# Nanobody mutations against an Actinomycetota monooxygenase

Target, a monooxygenase from Actinomycetota: MSARVSRSVVGIEMMAGEEADAIVAAVLQDVPDASVVPMPGLVLLDVPDRMVIHASAVSEHLGRDWDSRDLNQVVSAYRGYFSRWDDEQVVLSWDPDDQGDASHV

Starting nanobody, numbered sequentially along the chain: QVQLVESGGGLVQAGGSLRLSCAASGSVSGIQNMGWYRQAPGKQRELVAAIINGRRIKYADSVKGRFTISRDNAKNTVYLQMNSLKPGDTAVYYCNLDIRYGDWSFLYWGQGTQVTVSS

In silico complex, binder last:
């Protein structure tokens, strides 16, 4: 991108580590073409349109229960809005009302 | 540069109340998310309350009905009113703000303020 980031892409910049690796792996399960850019001590994860982080997928890759509320401790910057943030999903989208993947009632 | 200053912590007896404040100083653009986290000794930092996208309020189950998050946008300040305090609320409380510059939002953390609830 030149001087402006496209609003069709959402992204997170995370401190490198096992938690970031698990989040990347969880997102890649649904979006194999996601952009993963390693940097010194950081990793940038970009996804077209919306990013959905399934807590269960992160937990599977991490090998232990992952609390979605810990995300703010790994994230240093992001592009988009956190439109959903609960125990099941964290959703990043340019639509602040995007609820991600549906839950059956 | 942005710095967050928490205040309002202290020692209080169980059943008491405290009001925490977090003021952002420096070149503050648009604040996207505001939150309070807490960390007790030997435990992980946990979310207490947040205002997300200026309108959605989320509380930890352990504080619902007792704590209230609010804001003053003119002063770039977020508050946590803490009522009916219990010894289990003893922790260092940290303010967290997500501040937008262009398409990017950046996470800023305060230094923390101690809350101690005696039985």
């Amino acid at each position: 991108m030149s001087a402006r980031v496209s609003r069709s892409v959402v992204g997170i910049e995370m401190m490198a580590g096992e938690e970031a690796d698990a989040i990347v792996a969880a997102v890649l399960q649904d979006v194999p073409d996601a952009s993963v850019v390693p940097m010194p001590g950081l990793v940038l994860l970009d996804v077209p349109d919306r990013m959905v982080i399934h807590a269960s997928a992160v937990s599977e890759h991490l090998g232990r229960d992952w609390d979605s509320r810990d995300l703010n401790q790994v994230v240093s910057a992001y592009r988009g809005y956190f439109s959903r943030w609960d125990d099941e999903q964290v959703v990043l989208s340019w639509d602040p009302d995007d609820q991600g993947d549906a839950s059956h009632v | 540069q942005v710095q967050l200053v928490e205040s309002g912590g202290g020692l209080v007896q169980a059943g008491g109340s405290l009001r925490l404040s977090c003021a952002a100083s420096g070149s503050v653009s648009g604040i996207q998310n505001m939150g309070w986290y807490r960390q007790a000794p030997g435990k992980q930092r946990e979310l207490v309350a947040a205002i997300i996208n200026g309108r959605r309020i989320k509380y930890a189950d352990s504080v619902k009905g007792r704590f209230t998050i609010s804001r003053d946008n003119a002063k770039n300040t977020v508050y946590l009113q803490m009522n009916s305090l219990k010894p289990g609320d003893t922790a260092v409380y940290y303010c967290n703000l997500d501040i937008r510059y262009g398409d990017w939002s950046f996470l800023y953390w305060g230094q923390g303020t101690q809350v101690t609830v005696s039985s």

All structures and effects here are computed predictions of the binding interface, not measurements.

## Q32M/N53Y/R100N

The mutant Q32M/N53Y/R100N ranked far lower than the starting nanobody. In CDR1, M32 lay against target Y81 as the glutamine had. In CDR2, Y53 kept the hydrogen bond to the target's F82 backbone and added packing on its Y81 and P96. In CDR3, R100 had reached the target's G80 backbone and Y81, whereas the shorter N100 held no steady contact. Nanobody R45, L47 and N96 also lost contacts with the target helix residues Q73, R69 and N72, so the added packing may have come at the cost of the wider fit.

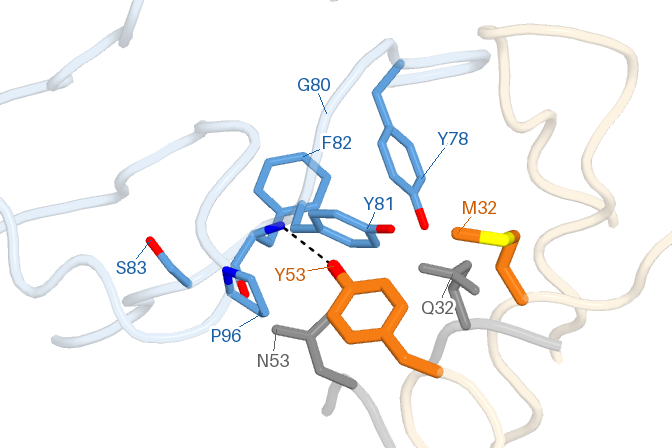
N53Y and Q32M near target Y81, F82 and P96, with old side chains in gray, new ones in orange and target residues in blue. Dashes in these pictures mark polar contacts in a single prediction; the text goes by what most predictions agree on, which may be fewer bonds.

## N33E/D98F/R100S

N33E/D98F/R100S was predicted to impair binding severely, and the complex could not be modelled reliably. In the parent, N33 in CDR1 and D98 in CDR3 both hydrogen-bonded to target Y78. Phenylalanine cannot form that bond, and glutamate changes both reach and charge. Disturbing both partners of one tyrosine was a plausible cause, though R100 was removed too.

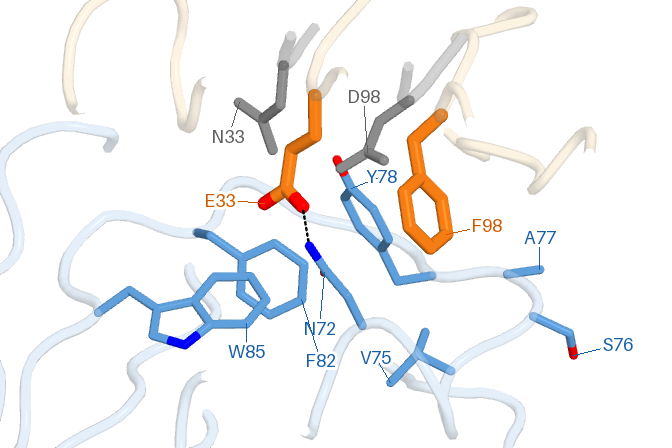
D98F and N33E, with target Y78, F82 and W85.

## R55S/S105E/L107Y

R55S/S105E/L107Y ranked far below the parent, with no dependable binding mode. R55 in CDR2 had formed a salt bridge with target D97, which serine cannot do. S105 and L107 in CDR3 had paired backbone to backbone with Y78 and S76 of a target strand. Larger side chains might have crowded that pairing, but the three effects could not be separated.

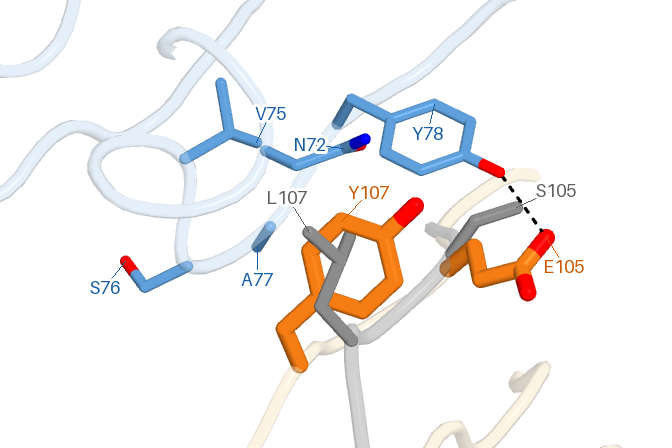
L107Y and S105E beside target S76, A77 and Y78.

## D98Y/L107I

With D98Y/L107I, the nanobody ranked lower than the parent. Y98 still rested on target Y78, but the aspartate's hydrogen bond was gone, as was the one from nanobody N33. I107 kept its backbone pairing while losing leucine's packing on target N72 and S76. Framework contacts with the target helix also thinned, despite a new one from nanobody W109 to Q73. Aromatic packing seemed a poor substitute for the polar bonds to the target tyrosine.

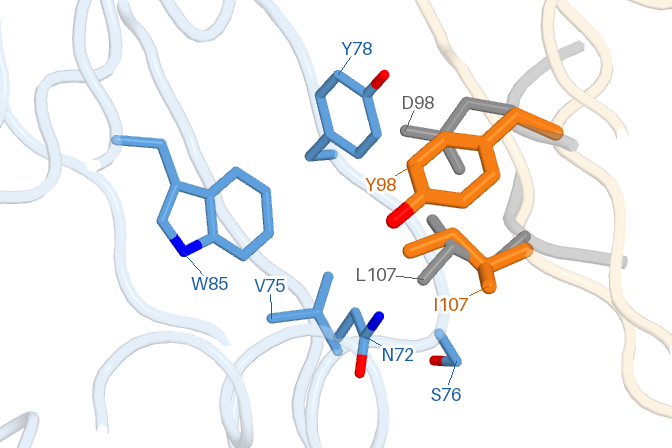
L107I and D98Y, with target V75, S76 and Y78.

## S105D/F106W/L107R

The CDR3 mutant S105D/F106W/L107R ranked about level with the parent, which was retained. Both backbone pairings survived, and W106 covered target A77 as phenylalanine had. R107 preserved most of leucine's packing, probably through its long aliphatic stem, and hydrogen-bonded to target N72. The nanobody shifted, gaining contacts that included a salt bridge from its E46 to target R69 while losing others through its R45, L47 and N53. These changes apparently offset each other.

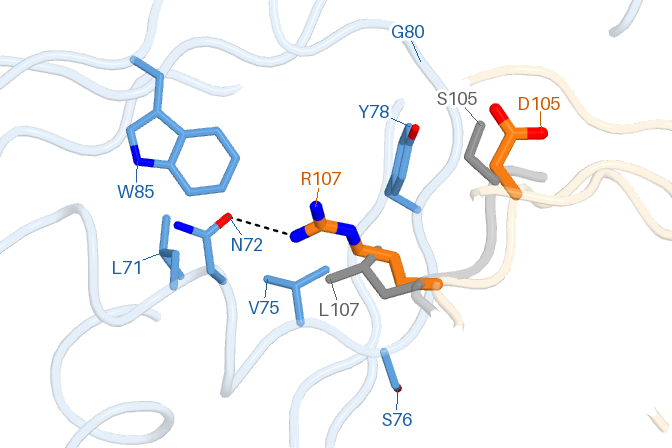
L107R and S105D, with target N72, S76 and Y78.

## K58I/R100Q/S105V

K58I/R100Q/S105V was predicted to improve binding and became the new parent. I58 in CDR2 gave up lysine's hydrogen bond to the target's W85 backbone and only grazed that residue. Q100 left target G80 and Y81 and just brushed R7. V105 kept serine's contacts with target Y78, and nanobody Q32 gained a hydrogen bond to that tyrosine.

The contacts did not readily explain the gain. Valine's preference for strands may have steadied the pairing, and removing a positive charge near target R7 may have helped, but neither was tested alone.

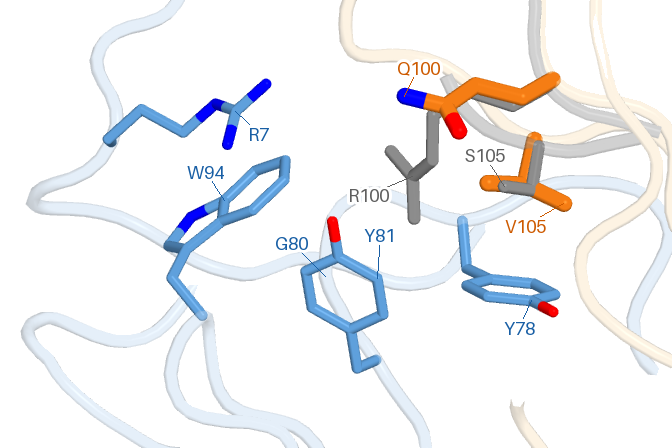
S105V and R100Q, with target R7, Y78, G80 and Y81.

## V105S/L107Q

V105S/L107Q ranked lower than the new parent. The restored S105 contacted target Y78 as valine had. Q107 made hydrogen bonds to target N72 but no longer packed against V75, S76 or Y78. Nanobody Q32 lost its bond to target Y78, and nanobody W109 came off target N72. The extra polar bonds seemingly did not repay those losses or the removal of valine.

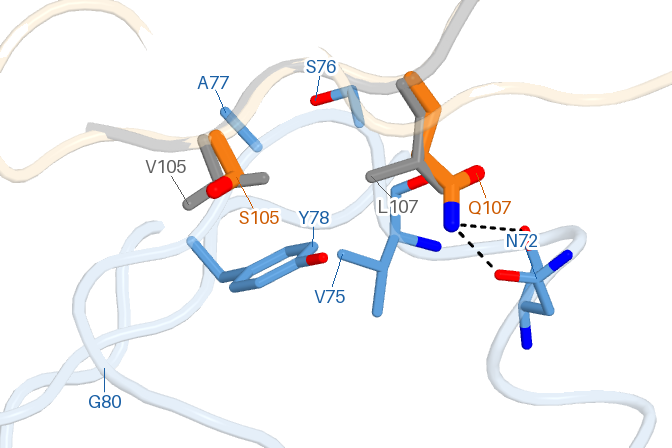
L107Q and V105S, with target N72, V75, S76 and Y78.

## M34S/L107S

M34S/L107S left predicted binding essentially unchanged and was not carried forward. Position 34 in CDR1 had no stable contact with the target in either form. S107 shed leucine's packing on target N72, V75 and Y78, yet still touched S76 and paired with its backbone. This suggested that the main chain mattered more at 107 than a large hydrophobic side chain did.

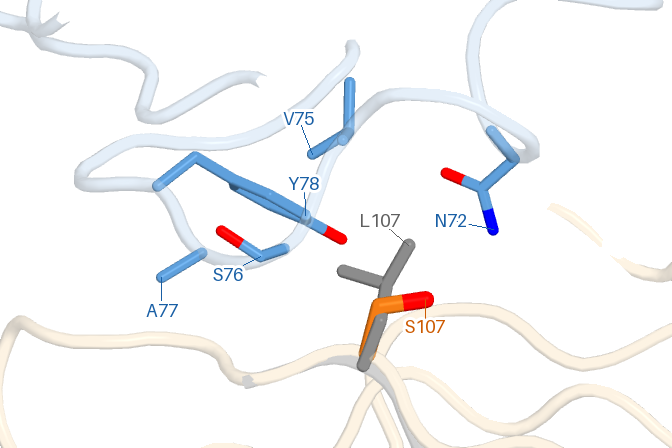
L107S beside target N72, V75, S76 and Y78.

## N96D/V105P

N96D/V105P ranked far lower than the parent and had no reliably predicted placement. N96 in CDR3 had hydrogen-bonded to target N72, and aspartate replaced its neutral amide with a charge. Proline lacks a backbone NH and restricts the chain, so P105 probably disrupted the pairing with target Y78, although D96 may have contributed.

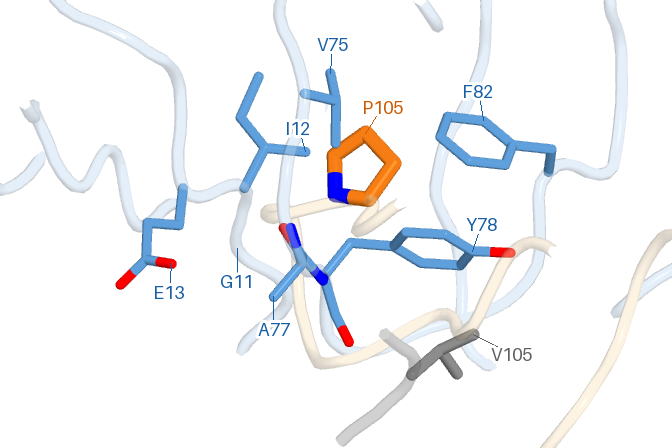
V105P laid onto the parent's pose, with target A77, Y78 and F82.

## Q32R/D103R/V105T

Q32R/D103R/V105T was predicted to impair binding. R32 stayed against target Y81 but lost the hydrogen bond to Y78. D103 in CDR3 had formed a salt bridge with target R7 and packed on V5 and W94, whereas R103 only skimmed target Y78, R79 and W94. T105 preserved valine's contacts. Reversing the charge opposite the target arginine was the likeliest cause.

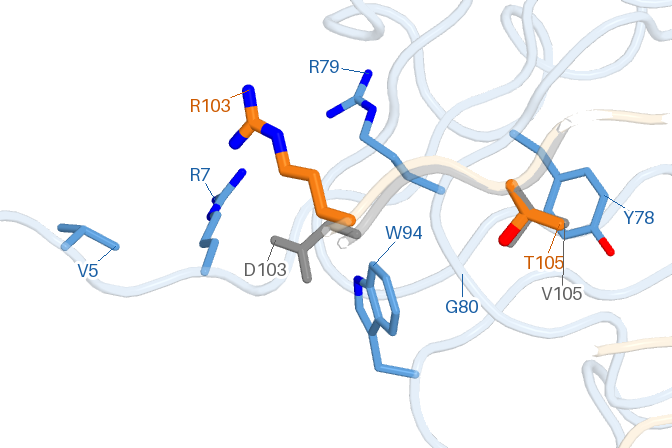
D103R and V105T, with target V5, R7, Y78 and W94.

## N53H/L107I

A steep fall in rank followed N53H/L107I, and the nanobody's position on the target became uncertain. N53 had hydrogen-bonded to the target's F82 backbone, and L107 had lain along the paired strand. An earlier mutant with I107 still docked, which cast some suspicion on histidine. However, the larger Y53 had also docked, so bulk alone did not explain the result.

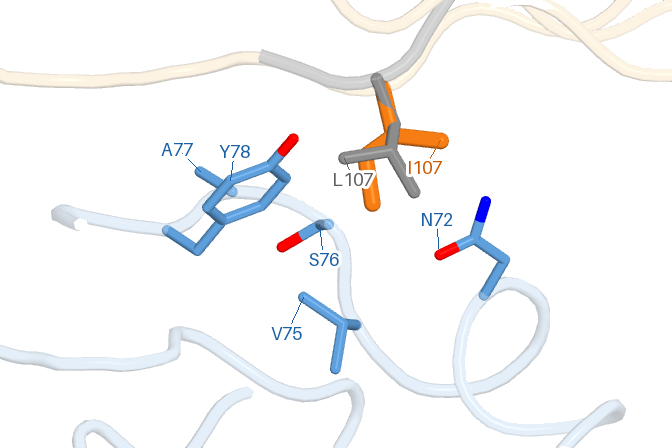
L107I, with target N72, V75, S76 and Y78.

## I58L/N96R/L107T

I58L/N96R/L107T ranked far below the parent. L58 sat more fully against target W85 than isoleucine had. R96 packed on target N72 and bonded to its backbone, replacing asparagine's hydrogen bond, while nanobody W109 lost contact there. T107 added a bond to the target's S76 backbone but gave up packing on N72, V75 and Y78. Serine had shed the same packing without penalty, so the contacts left the size of this drop unexplained.

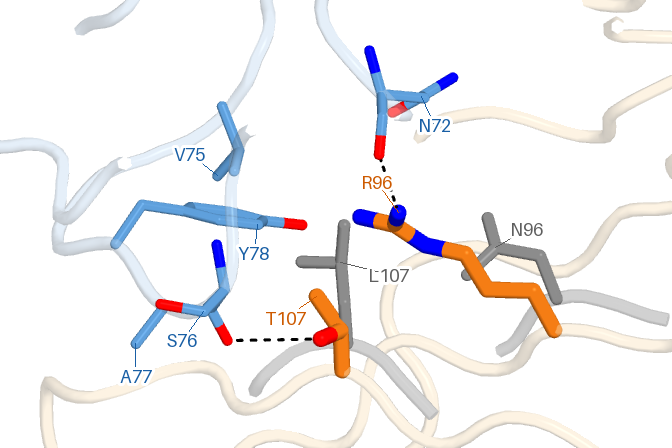
L107T and N96R, with target N72, S76 and Y78.

## F106W/L107P

For F106W/L107P, the prediction was a severe impairment of binding. W106 covered target A77 as before. P107 merely rested on target S76, without leucine's backbone pairing or its other packing. Since tryptophan at 106 and a small residue at 107 had each appeared in neutral mutants, the broken strand pairing was the most likely cause.

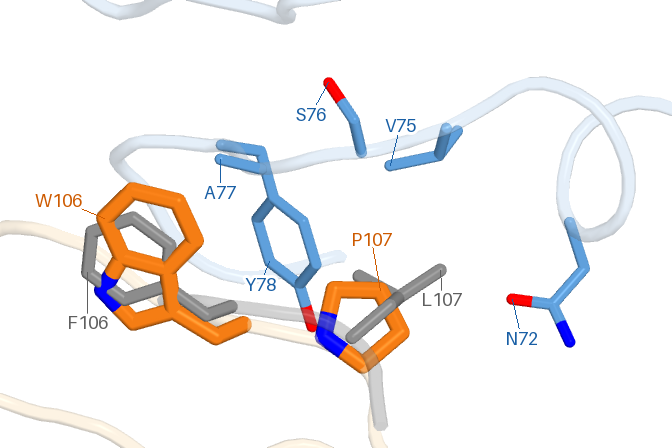
L107P and F106W beside target S76, A77 and Y78.

## R55D/L107I

The mutant R55D/L107I ranked lower than the parent. D55 lost the salt bridge to target D97 and found no lasting contact, as might be expected of an acid near another acid. I107 retained the strand pairing but lost touch with target N72, and nanobody Q32 no longer bonded to target Y78. All three mutants with I107 had ranked lower, so the charge reversal could not take all the blame.

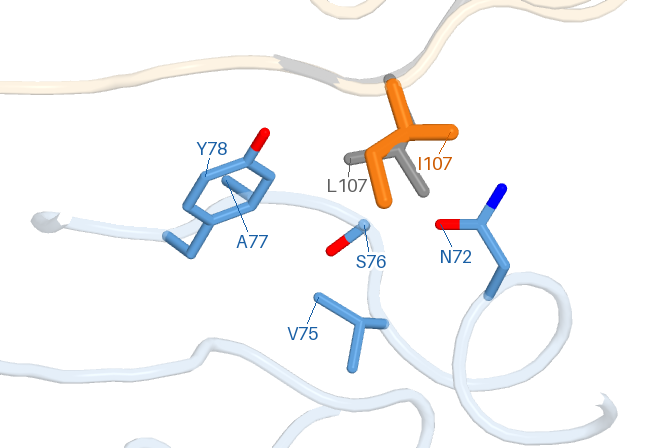
L107I next to target N72, V75, S76 and Y78.

## I52F/V105T

I52F/V105T ranked higher and replaced the parent. In CDR2, I52 had touched only target W85, whereas F52 spread across F82, R84 and W85. T105, β-branched like valine, kept the same contacts with target Y78. Nanobody N53 gained a hydrogen bond to the target's P96 backbone, and framework D61 gained a salt bridge with target R69. The ring's broader fit on an aromatic patch probably helped, though it was not tested apart from T105.

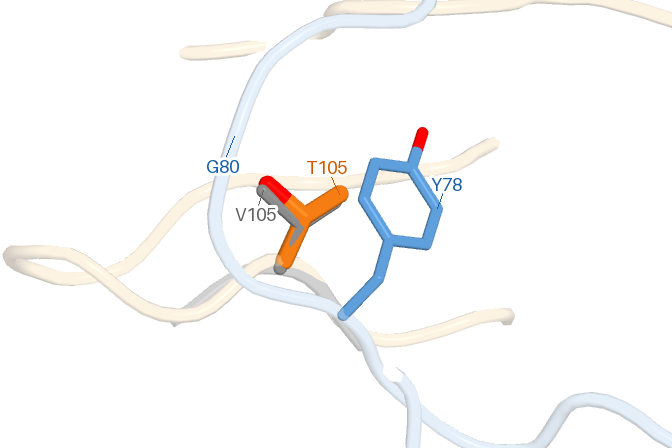
V105T, with target Y78 and G80.

## F52M/D103G/F106W

F52M/D103G/F106W was predicted to impair binding greatly, so the parent was kept. M52 reached only target W85. G103 lost the salt bridge to target R7 and the packing on W94, and scarcely met R79. W106 again covered target A77. Nanobody N53, I58 and D61 also lost contacts. Weakening the CDR2 and CDR3 anchors together probably accounted for the drop.

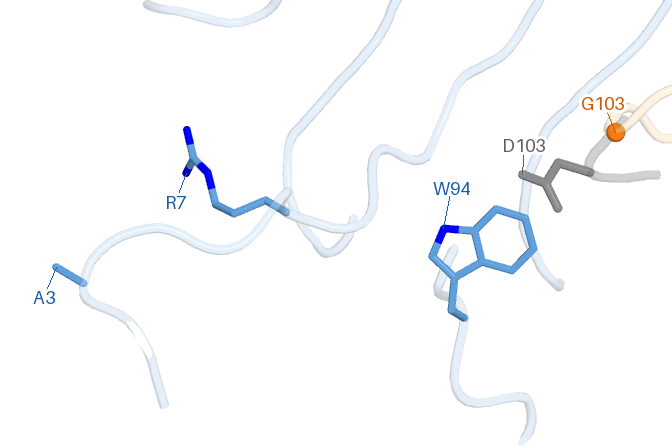
D103G, with target A3, R7 and W94.

## Final design and target preferences

The best design came from K58I/R100Q/S105V followed by I52F/V105T, for a net change of I52F/K58I/R100Q/S105T. It ranked far higher than the starting nanobody, and its interface was predicted with confidence.

Final sequence: QVQLVESGGGLVQAGGSLRLSCAASGSVSGIQNMGWYRQAPGKQRELVAAIFNGRRIIYADSVKGRFTISRDNAKNTVYLQMNSLKPGDTAVYYCNLDIQYGDWTFLYWGQGTQVTVSS

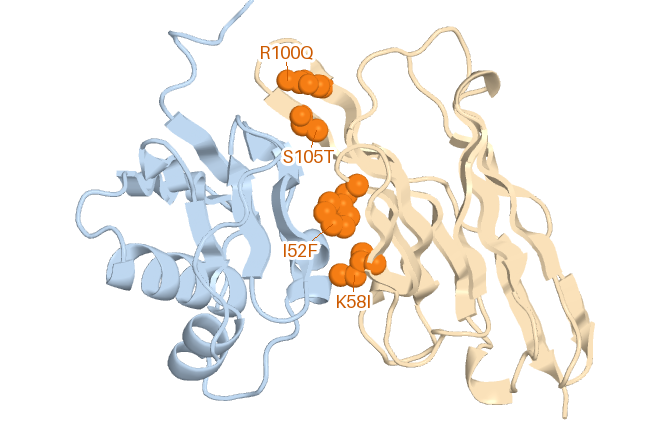
The final complex, with the target in pale blue, the nanobody in pale orange and side chains that differ from the start as orange spheres.

The predictions favored a CDR3 that paired with the target strand, nanobody 105 with target Y78 and nanobody 107 with target S76. Valine or threonine suited 105. Leucine was retained at 107, although serine and arginine appeared in neutral mutants. Between and beside these positions, nanobody W104 and F106 supplied aromatic packing around target A77.

Around that strand, the favored designs had polar N33 and D98 bonding to target Y78, and acidic D103 facing target R7. In CDR2, the predictions favored aromatic F52 over target F82, R84 and W85, with hydrophobic I58 alongside and a positive charge near target D97, supplied by R56 in the final model. Nanobody Y37, L47 and D61 held the target helix at N72 and R69.

The predictions argued against proline at nanobody 105 or 107, loss of the acid at 103, an aromatic at 98 and an acid at 55. Mutants that replaced N53 or N96, or put isoleucine or threonine at 107, also ranked lower. Every mutation was tested in combination, so these preferences for individual positions remained inferences.